Binder mutations against mycothiol acetyltransferase from Vibrionales

Target sequence: MQIRNAKVTDISSILELSMQINRQHHLGAPMVFAPASHGLADSEEYWLGLMLDPVGTFLVAVDAQQVVGFLVGKVTQNKGVSFIQSHKIARVNTIVVNDQVQSQGVGKALMKSFNQWAQASGAIELRLEVMEFNQQAKGFYESLGMETQSRTMSMRFEEN

Starting binder sequence: SKEFIRRLARAVRRPFKEYGLEVLDVKEKDGYLFIRTEKGEFSVNIAEFTENEMRELIKKFASN

Predicted structure:
């Protein structure tokens, strides 16, 4: 298994993997995430845009000539607010591993490569968001040494 | 496909615009993408097109 930068020609594999996570999110939080078939053409352009973002990195895991996972993220720095630290922060946008190859260390390899890139880019902290329903992903991030930093609280207003 | 090239052409515009470059035209020929701006024309092998290549294309603007 190798980790490399995503090429724009990986787009079909990226779309397929993204459908996996989109289905998972719609099933787990249907009031937040639309069905995976929603806006497929716009999804291709969205992922191509992330693959070509010069301030980020888009990594794929390749096993036996097959893309089996991806991770996209970037380093950001808050310079616009004096009461917030201006350190560089690495942020994972998305990490997906093919369901058929789970528990083979693909996610760990992607995160390791991203962390190396992030530190070389000057980041001193790694942040990501995970939905509460996704206990498997939360357990994975905790196994990597991550801790909850904040929580998003929500309340749906009732319809009469 | 022609639809993939159209979507790719749209996707390259934002990074160039963020660095002050307006993309005037994008064409594909023989597996290469030719991106024309007011500062010149750039090309990239589509089969090897990653964020690294985008950074190199934008750097050519900064060095002119």
């Amino acid at each position: 298994m190798q980790i490399r930068n995503a090429k724009v020609t990986d787009i079909s594999s990226i779309l397929e993997l993204s459908m996996q996570i989109n289905r998972q999110h719609h099933l787990g939080a249907p009031m937040v995430f639309a069905p995976a078939s929603h806006g497929l053409a716009d999804s291709e352009e969205y992922w191509l845009g992330l693959m070509l973002d010069p301030v980020g990195t888009f990594l794929v895991a390749v096993d036996a000539q097959q893309v089996v996972g991806f991770l996209v993220g970037k380093v950001t720095q808050n310079k616009g607010v004096s009461f917030i630290q201006s350190h560089k922060i690495a942020r994972v946008n998305t990490i997906v591993v093919n369901d058929q190859v789970q528990s083979q260390g693909v996610g760990k390899a992607l995160m390791k490569s991203f962390n190396q890139w992030a530190q070389a880019s000057g980041a001193i902290e790694l942040r990501l968001e995970v939905m509460e329903f996704n206990q498997q992903a939360k357990g994975f991030y905790e196994s990597l040494g991550m801790e909850t930093q904040s929580r998003t609280m929500s309340m749906r207003f009732e319809e009469n | 496909s022609k639809e993939f090239i159209r979507r790719l052409a749209r996707a390259v515009r934002r990074p160039f615009k963020e660095y002050g470059l307006e993309v005037l035209d994008v064409k594909e020929k023989d597996g290469y993408l030719f991106i024309r701006t007011e500062k010149g024309e750039f090309s990239v092998n589509i089969a090897e097109f990653t964020e690294n290549e985008m950074r190199e294309l934008i750097k050519k603007f900064a060095s002119n």

All structures and binding effects described here were computed, not measured.

1. T50V merited a look, because it was predicted to impair binding severely. Binder loop residue T50 had rested against the target's N5 and K7, whereas the variant could not be docked reliably. Valine replaces threonine's hydroxyl with a methyl, so the hydroxyl may have mattered, perhaps by capping helix 2. The starting design remained the incumbent.

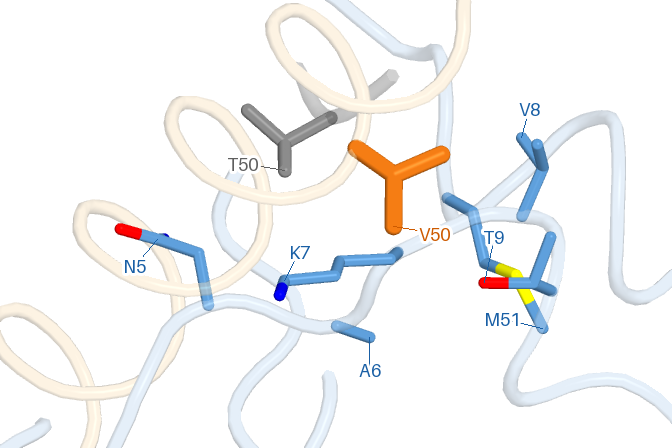
T50V overlaid on the incumbent's pose, with the old side chain gray, the new one orange, and target N5, A6, K7, V8, T9 and M51 blue. Only one of the repeated predictions is pictured each time, with dashes for its possible hydrogen bonds; the text follows the consensus of the predictions, so the two can differ.

2. F49L was flagged for a predicted affinity loss. In the binder's loop, leucine kept phenylalanine's backbone hydrogen bond with target V8 and its packing against V8 and L52. Elsewhere, binder P15 reached target L52, while binder I58 left target P54. The smaller side chain probably covered this hydrophobic patch less fully, and F49 stayed.

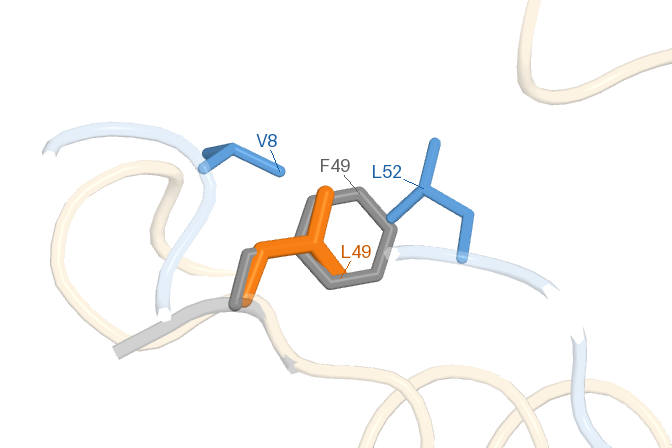
F49L with target V8 and L52.

3. What M54Y produced was far weaker predicted binding. On binder helix 2, M54 had lain against target L52 and P54, but tyrosine left the model without a dependable binding mode. A rigid ring may not have fitted where flexible methionine did. The incumbent stood.

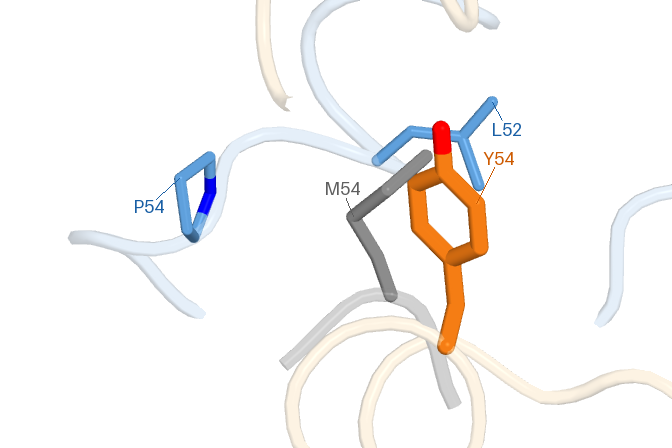
M54Y with target L52 and P54.

4. Y19L was worth noting, because it left predicted binding about the same. The tyrosine on binder helix 1 had touched target P54, while leucine found no lasting contact. That ring contact apparently contributed little, and the mutation was not kept.

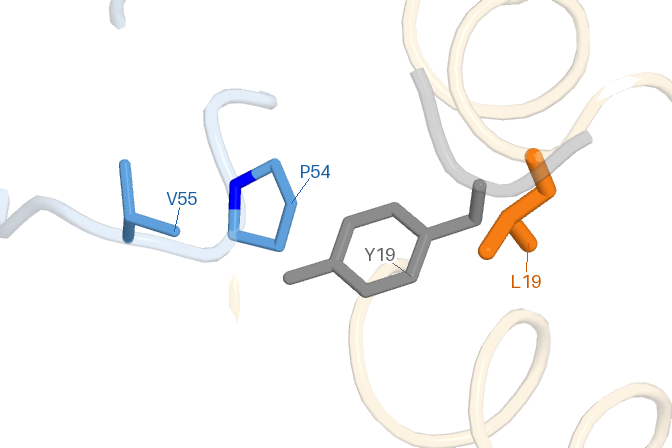
Y19L with target P54 and V55.

5. The flag on P15W was a large predicted affinity loss. P15, on binder helix 1, had sat against target P54, and no trustworthy complex emerged with tryptophan. The indole was plausibly too bulky for the space, and the incumbent was unchanged.

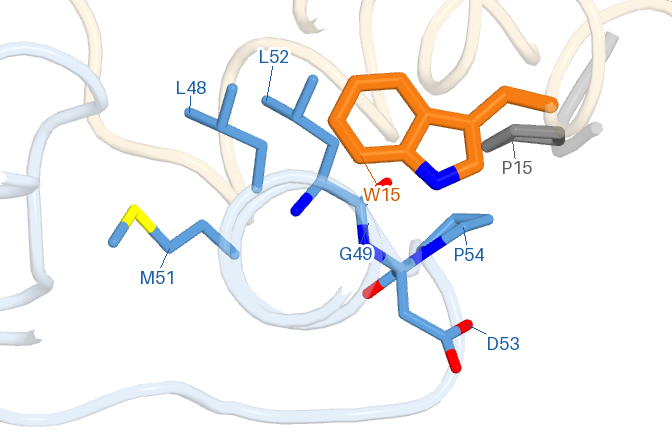
P15W overlaid on the incumbent's pose, with target L48, G49, M51, L52, D53 and P54.

6. What V12L yielded was weaker modelled binding. V12, on binder helix 1, had only grazed target L52, whereas leucine packed against it. The added contact did not explain the loss, although a longer side chain might have crowded its neighbors. V12 stayed.

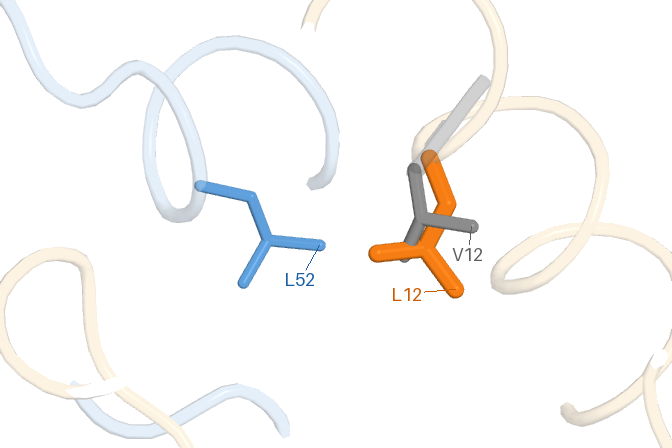
V12L with target L52.

7. E51K deserved a look, because it improved predicted binding. On binder helix 2, glutamate had hydrogen-bonded to target N5, T57 and the backbone of F58. Lysine instead bonded to the backbones of target L50, D53 and V55 and lay along G56, T57 and F58. The backbone bond with target M51 survived, though binder N52 lost its bond to target N5. The ammonium group likely suited the carbonyl oxygens exposed where the target's helix ends. This variant became the incumbent.

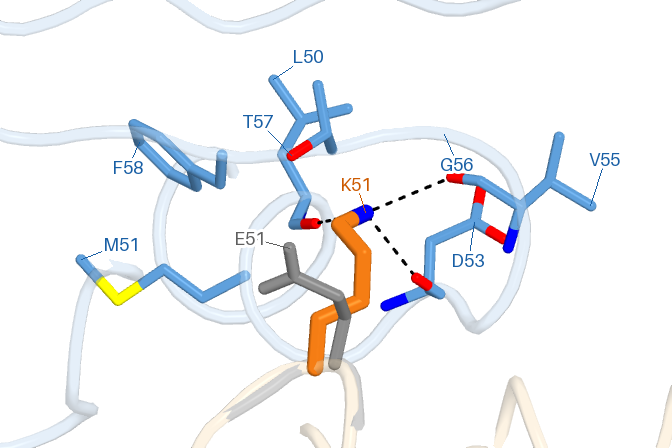
E51K with target L50, M51, D53, V55, G56, T57 and F58.

8. P15I was flagged for a predicted affinity gain. In the incumbent, this helix 1 proline touched target L52 and P54, and isoleucine extended the contact to G49. Binder L8, K51 and M54 gained packing against target L48, L52 and P54, respectively, while binder T50 lost target A6. Isoleucine probably filled the space without tryptophan's bulk, and may have suited the helix better than proline. The mutation was carried forward alongside E51K.

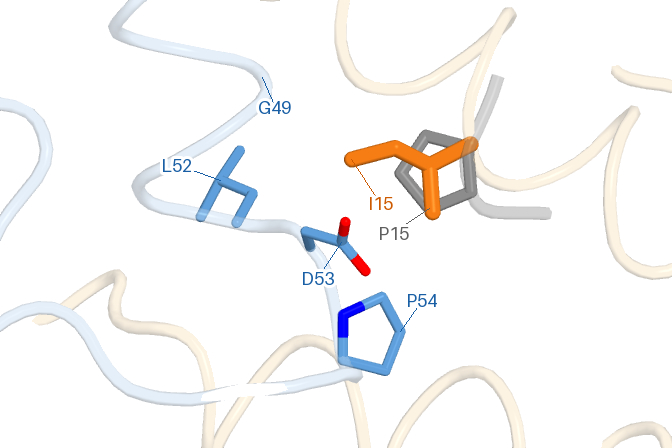
P15I with target G49, L52, D53 and P54.

9. What A11V produced was tighter predicted binding. Alanine on binder helix 1 had reached only target L48, whereas valine also met E45. Binder R7 gained packing against that same glutamate, and binder L8 lost touch with target L48. The extra methyl groups seemed to fill a gap against the target's helix. The incumbent now carried A11V+P15I+E51K.

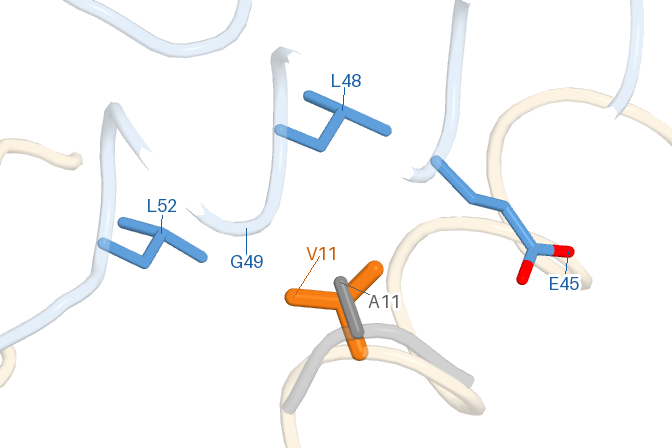
A11V with target E45, L48, G49 and L52.

10. F4T merited attention, because it impaired predicted binding. The ring on binder helix 1 had covered target V8, I11 and L48, while threonine touched and hydrogen-bonded to E44 instead. Among other shifts, binder V11 moved from target E45 to G49 and L52, and binder I46 met target V8. A polar contact apparently could not replace the burial of that hydrophobic patch, so F4 stayed.

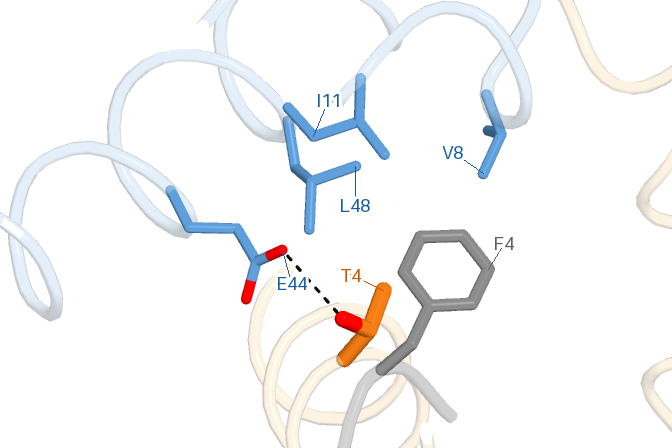
F4T with target V8, I11, E44 and L48.

11. R7H was flagged as roughly neutral for predicted affinity. On binder helix 1, histidine still lay against target A41 and E44, but it lost E45 and replaced arginine's salt bridge to E44 with a hydrogen bond. Either kind of polar partner seemed adequate for that carboxylate. The incumbent kept R7.

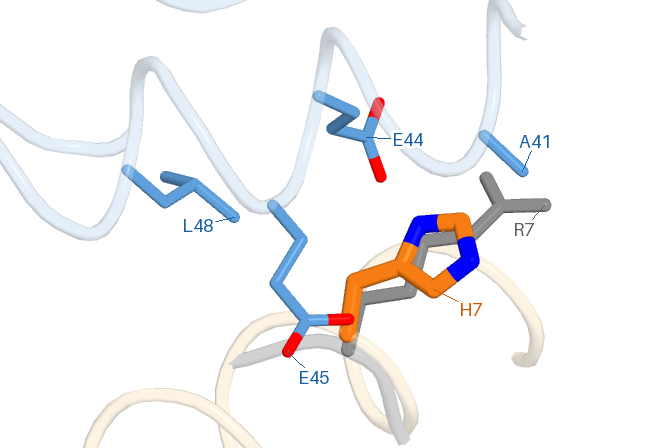
R7H with target A41, E44, E45 and L48.

12. What E48Q gave was essentially unaltered modelled binding. The binder's loop glutamate had formed a salt bridge with target K7, which glutamine merely brushed. The charge pair may have been worth little, as is common where water competes for both partners. The mutation was set aside.

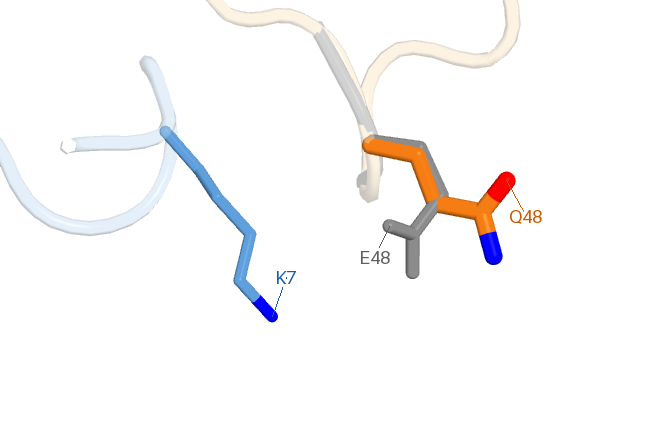
E48Q with target K7.

13. F42E was worth a look, because it hardly moved predicted binding. On binder strand 3, neither phenylalanine nor glutamate made sustained contact with the target, which probably explained why so large a chemical change mattered so little. The incumbent stood.

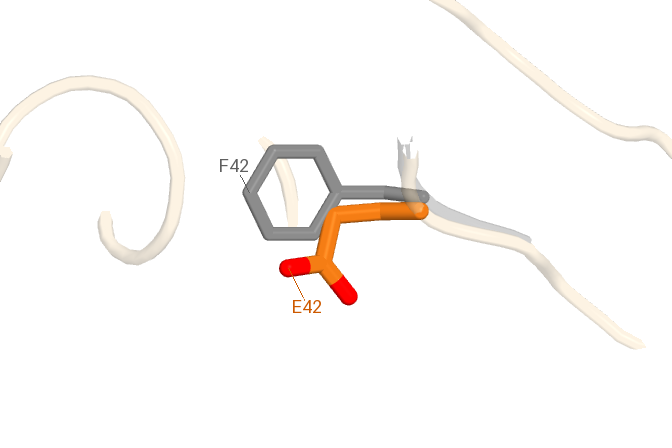
F42E, with no target residue near enough to draw.

14. The flag on A47L was no appreciable change in predicted affinity. Both alanine and leucine at this binder loop position only skimmed target K7 and T9. The added hydrophobic bulk apparently found nothing to settle against, and it was not carried forward.

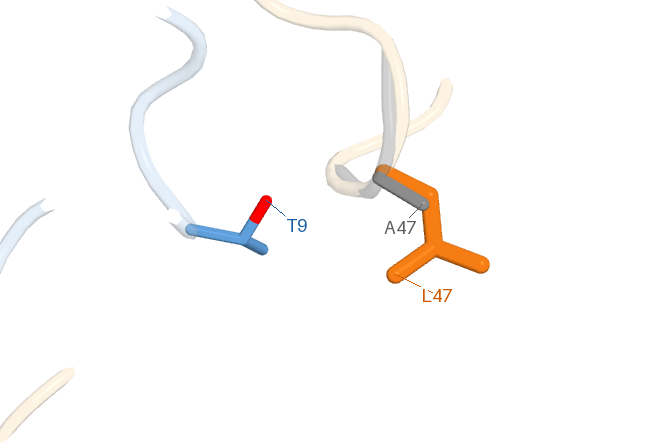
A47L with target T9.

15. What I58L produced was much the same computed binding. Either isomer on binder helix 2 rested against target P54, although with leucine, binder I15 and M54 lost their contacts with that proline. The position seemed tolerant of a change in branching, and I58 was retained.

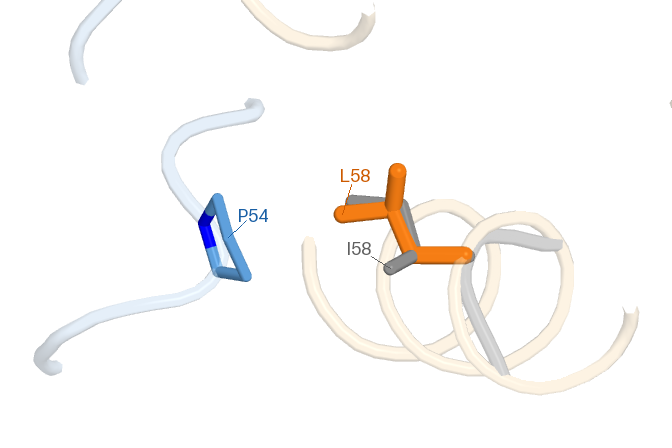
I58L with target P54.

16. R10K was worth noting, because it left predicted binding about level. Lysine on binder helix 1 preserved arginine's salt bridge with target E45 and added packing against it. Either positive side chain appeared to serve, and the incumbent kept R10.

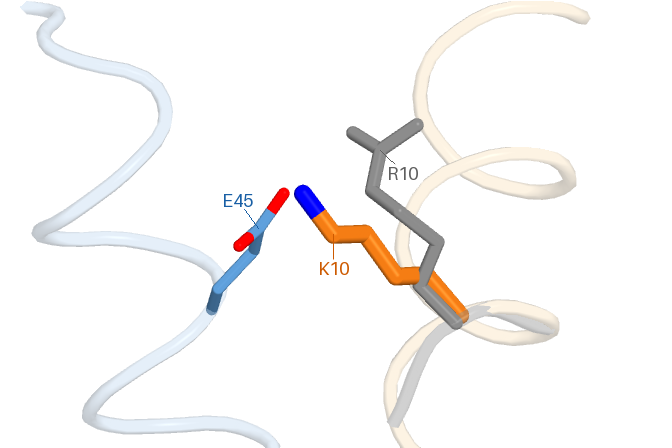
R10K with target E45.

17. R55K was flagged as making little difference to predicted affinity. Arginine on binder helix 2 had hydrogen-bonded to the backbones of target P54 and G56. Lysine lost those bonds but still leaned on target P54, which binder M54 no longer touched. The bonds apparently added little, and the incumbent was unchanged.

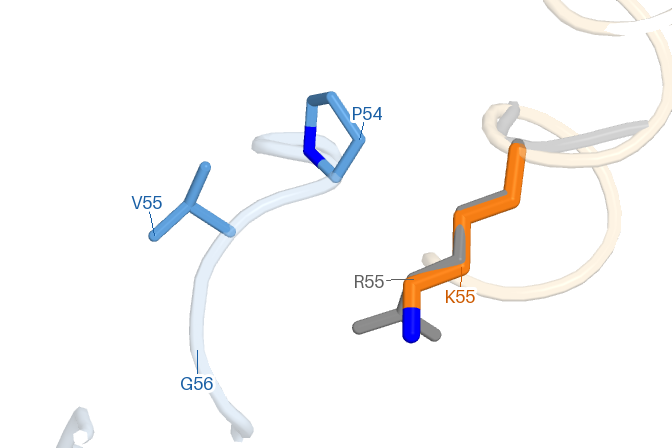
R55K with target P54, V55 and G56.

The best design overall was A11V+P15I+E51K, which had a confidently modelled interface and ranked far above the start in predicted binding.

Final binder sequence: SKEFIRRLARVVRRIFKEYGLEVLDVKEKDGYLFIRTEKGEFSVNIAEFTKNEMRELIKKFASN

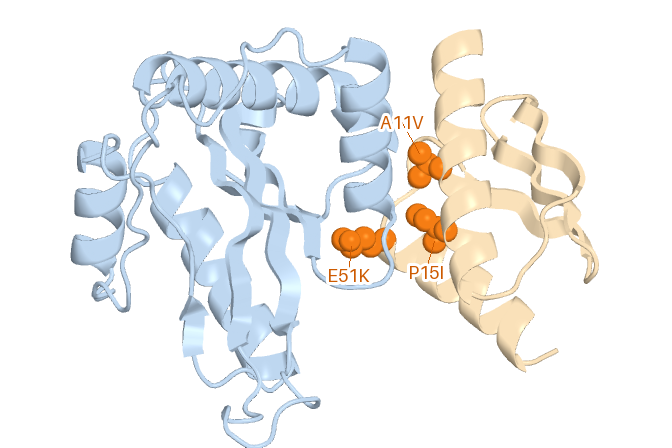
The whole final complex, with the target pale blue, the binder pale orange, and side chains that differ from the start as orange spheres.

Against this target, the predictions favored closely fitted hydrophobic side chains over target V8, I11, L48, L52 and P54. On the binder, that meant phenylalanine at positions 4 and 49, valine at 11, isoleucine at 15 and flexible methionine at 54. They also favored threonine at binder position 50, and lysine at 51 to meet the backbone at the end of the target's helix.

The surrounding positions were more forgiving. Binder position 7 accepted arginine or histidine opposite target E44, positions 10 and 55 accepted arginine or lysine, and 58 accepted isoleucine or leucine. The mutations tried at binder positions 19, 42, 47 and 48 made little predicted difference. What the predictions disfavored in the binder was shrinking the aromatic residues at 4 and 49, removing the hydroxyl at 50, lengthening V12 to leucine, or placing tryptophan at 15 or tyrosine at 54.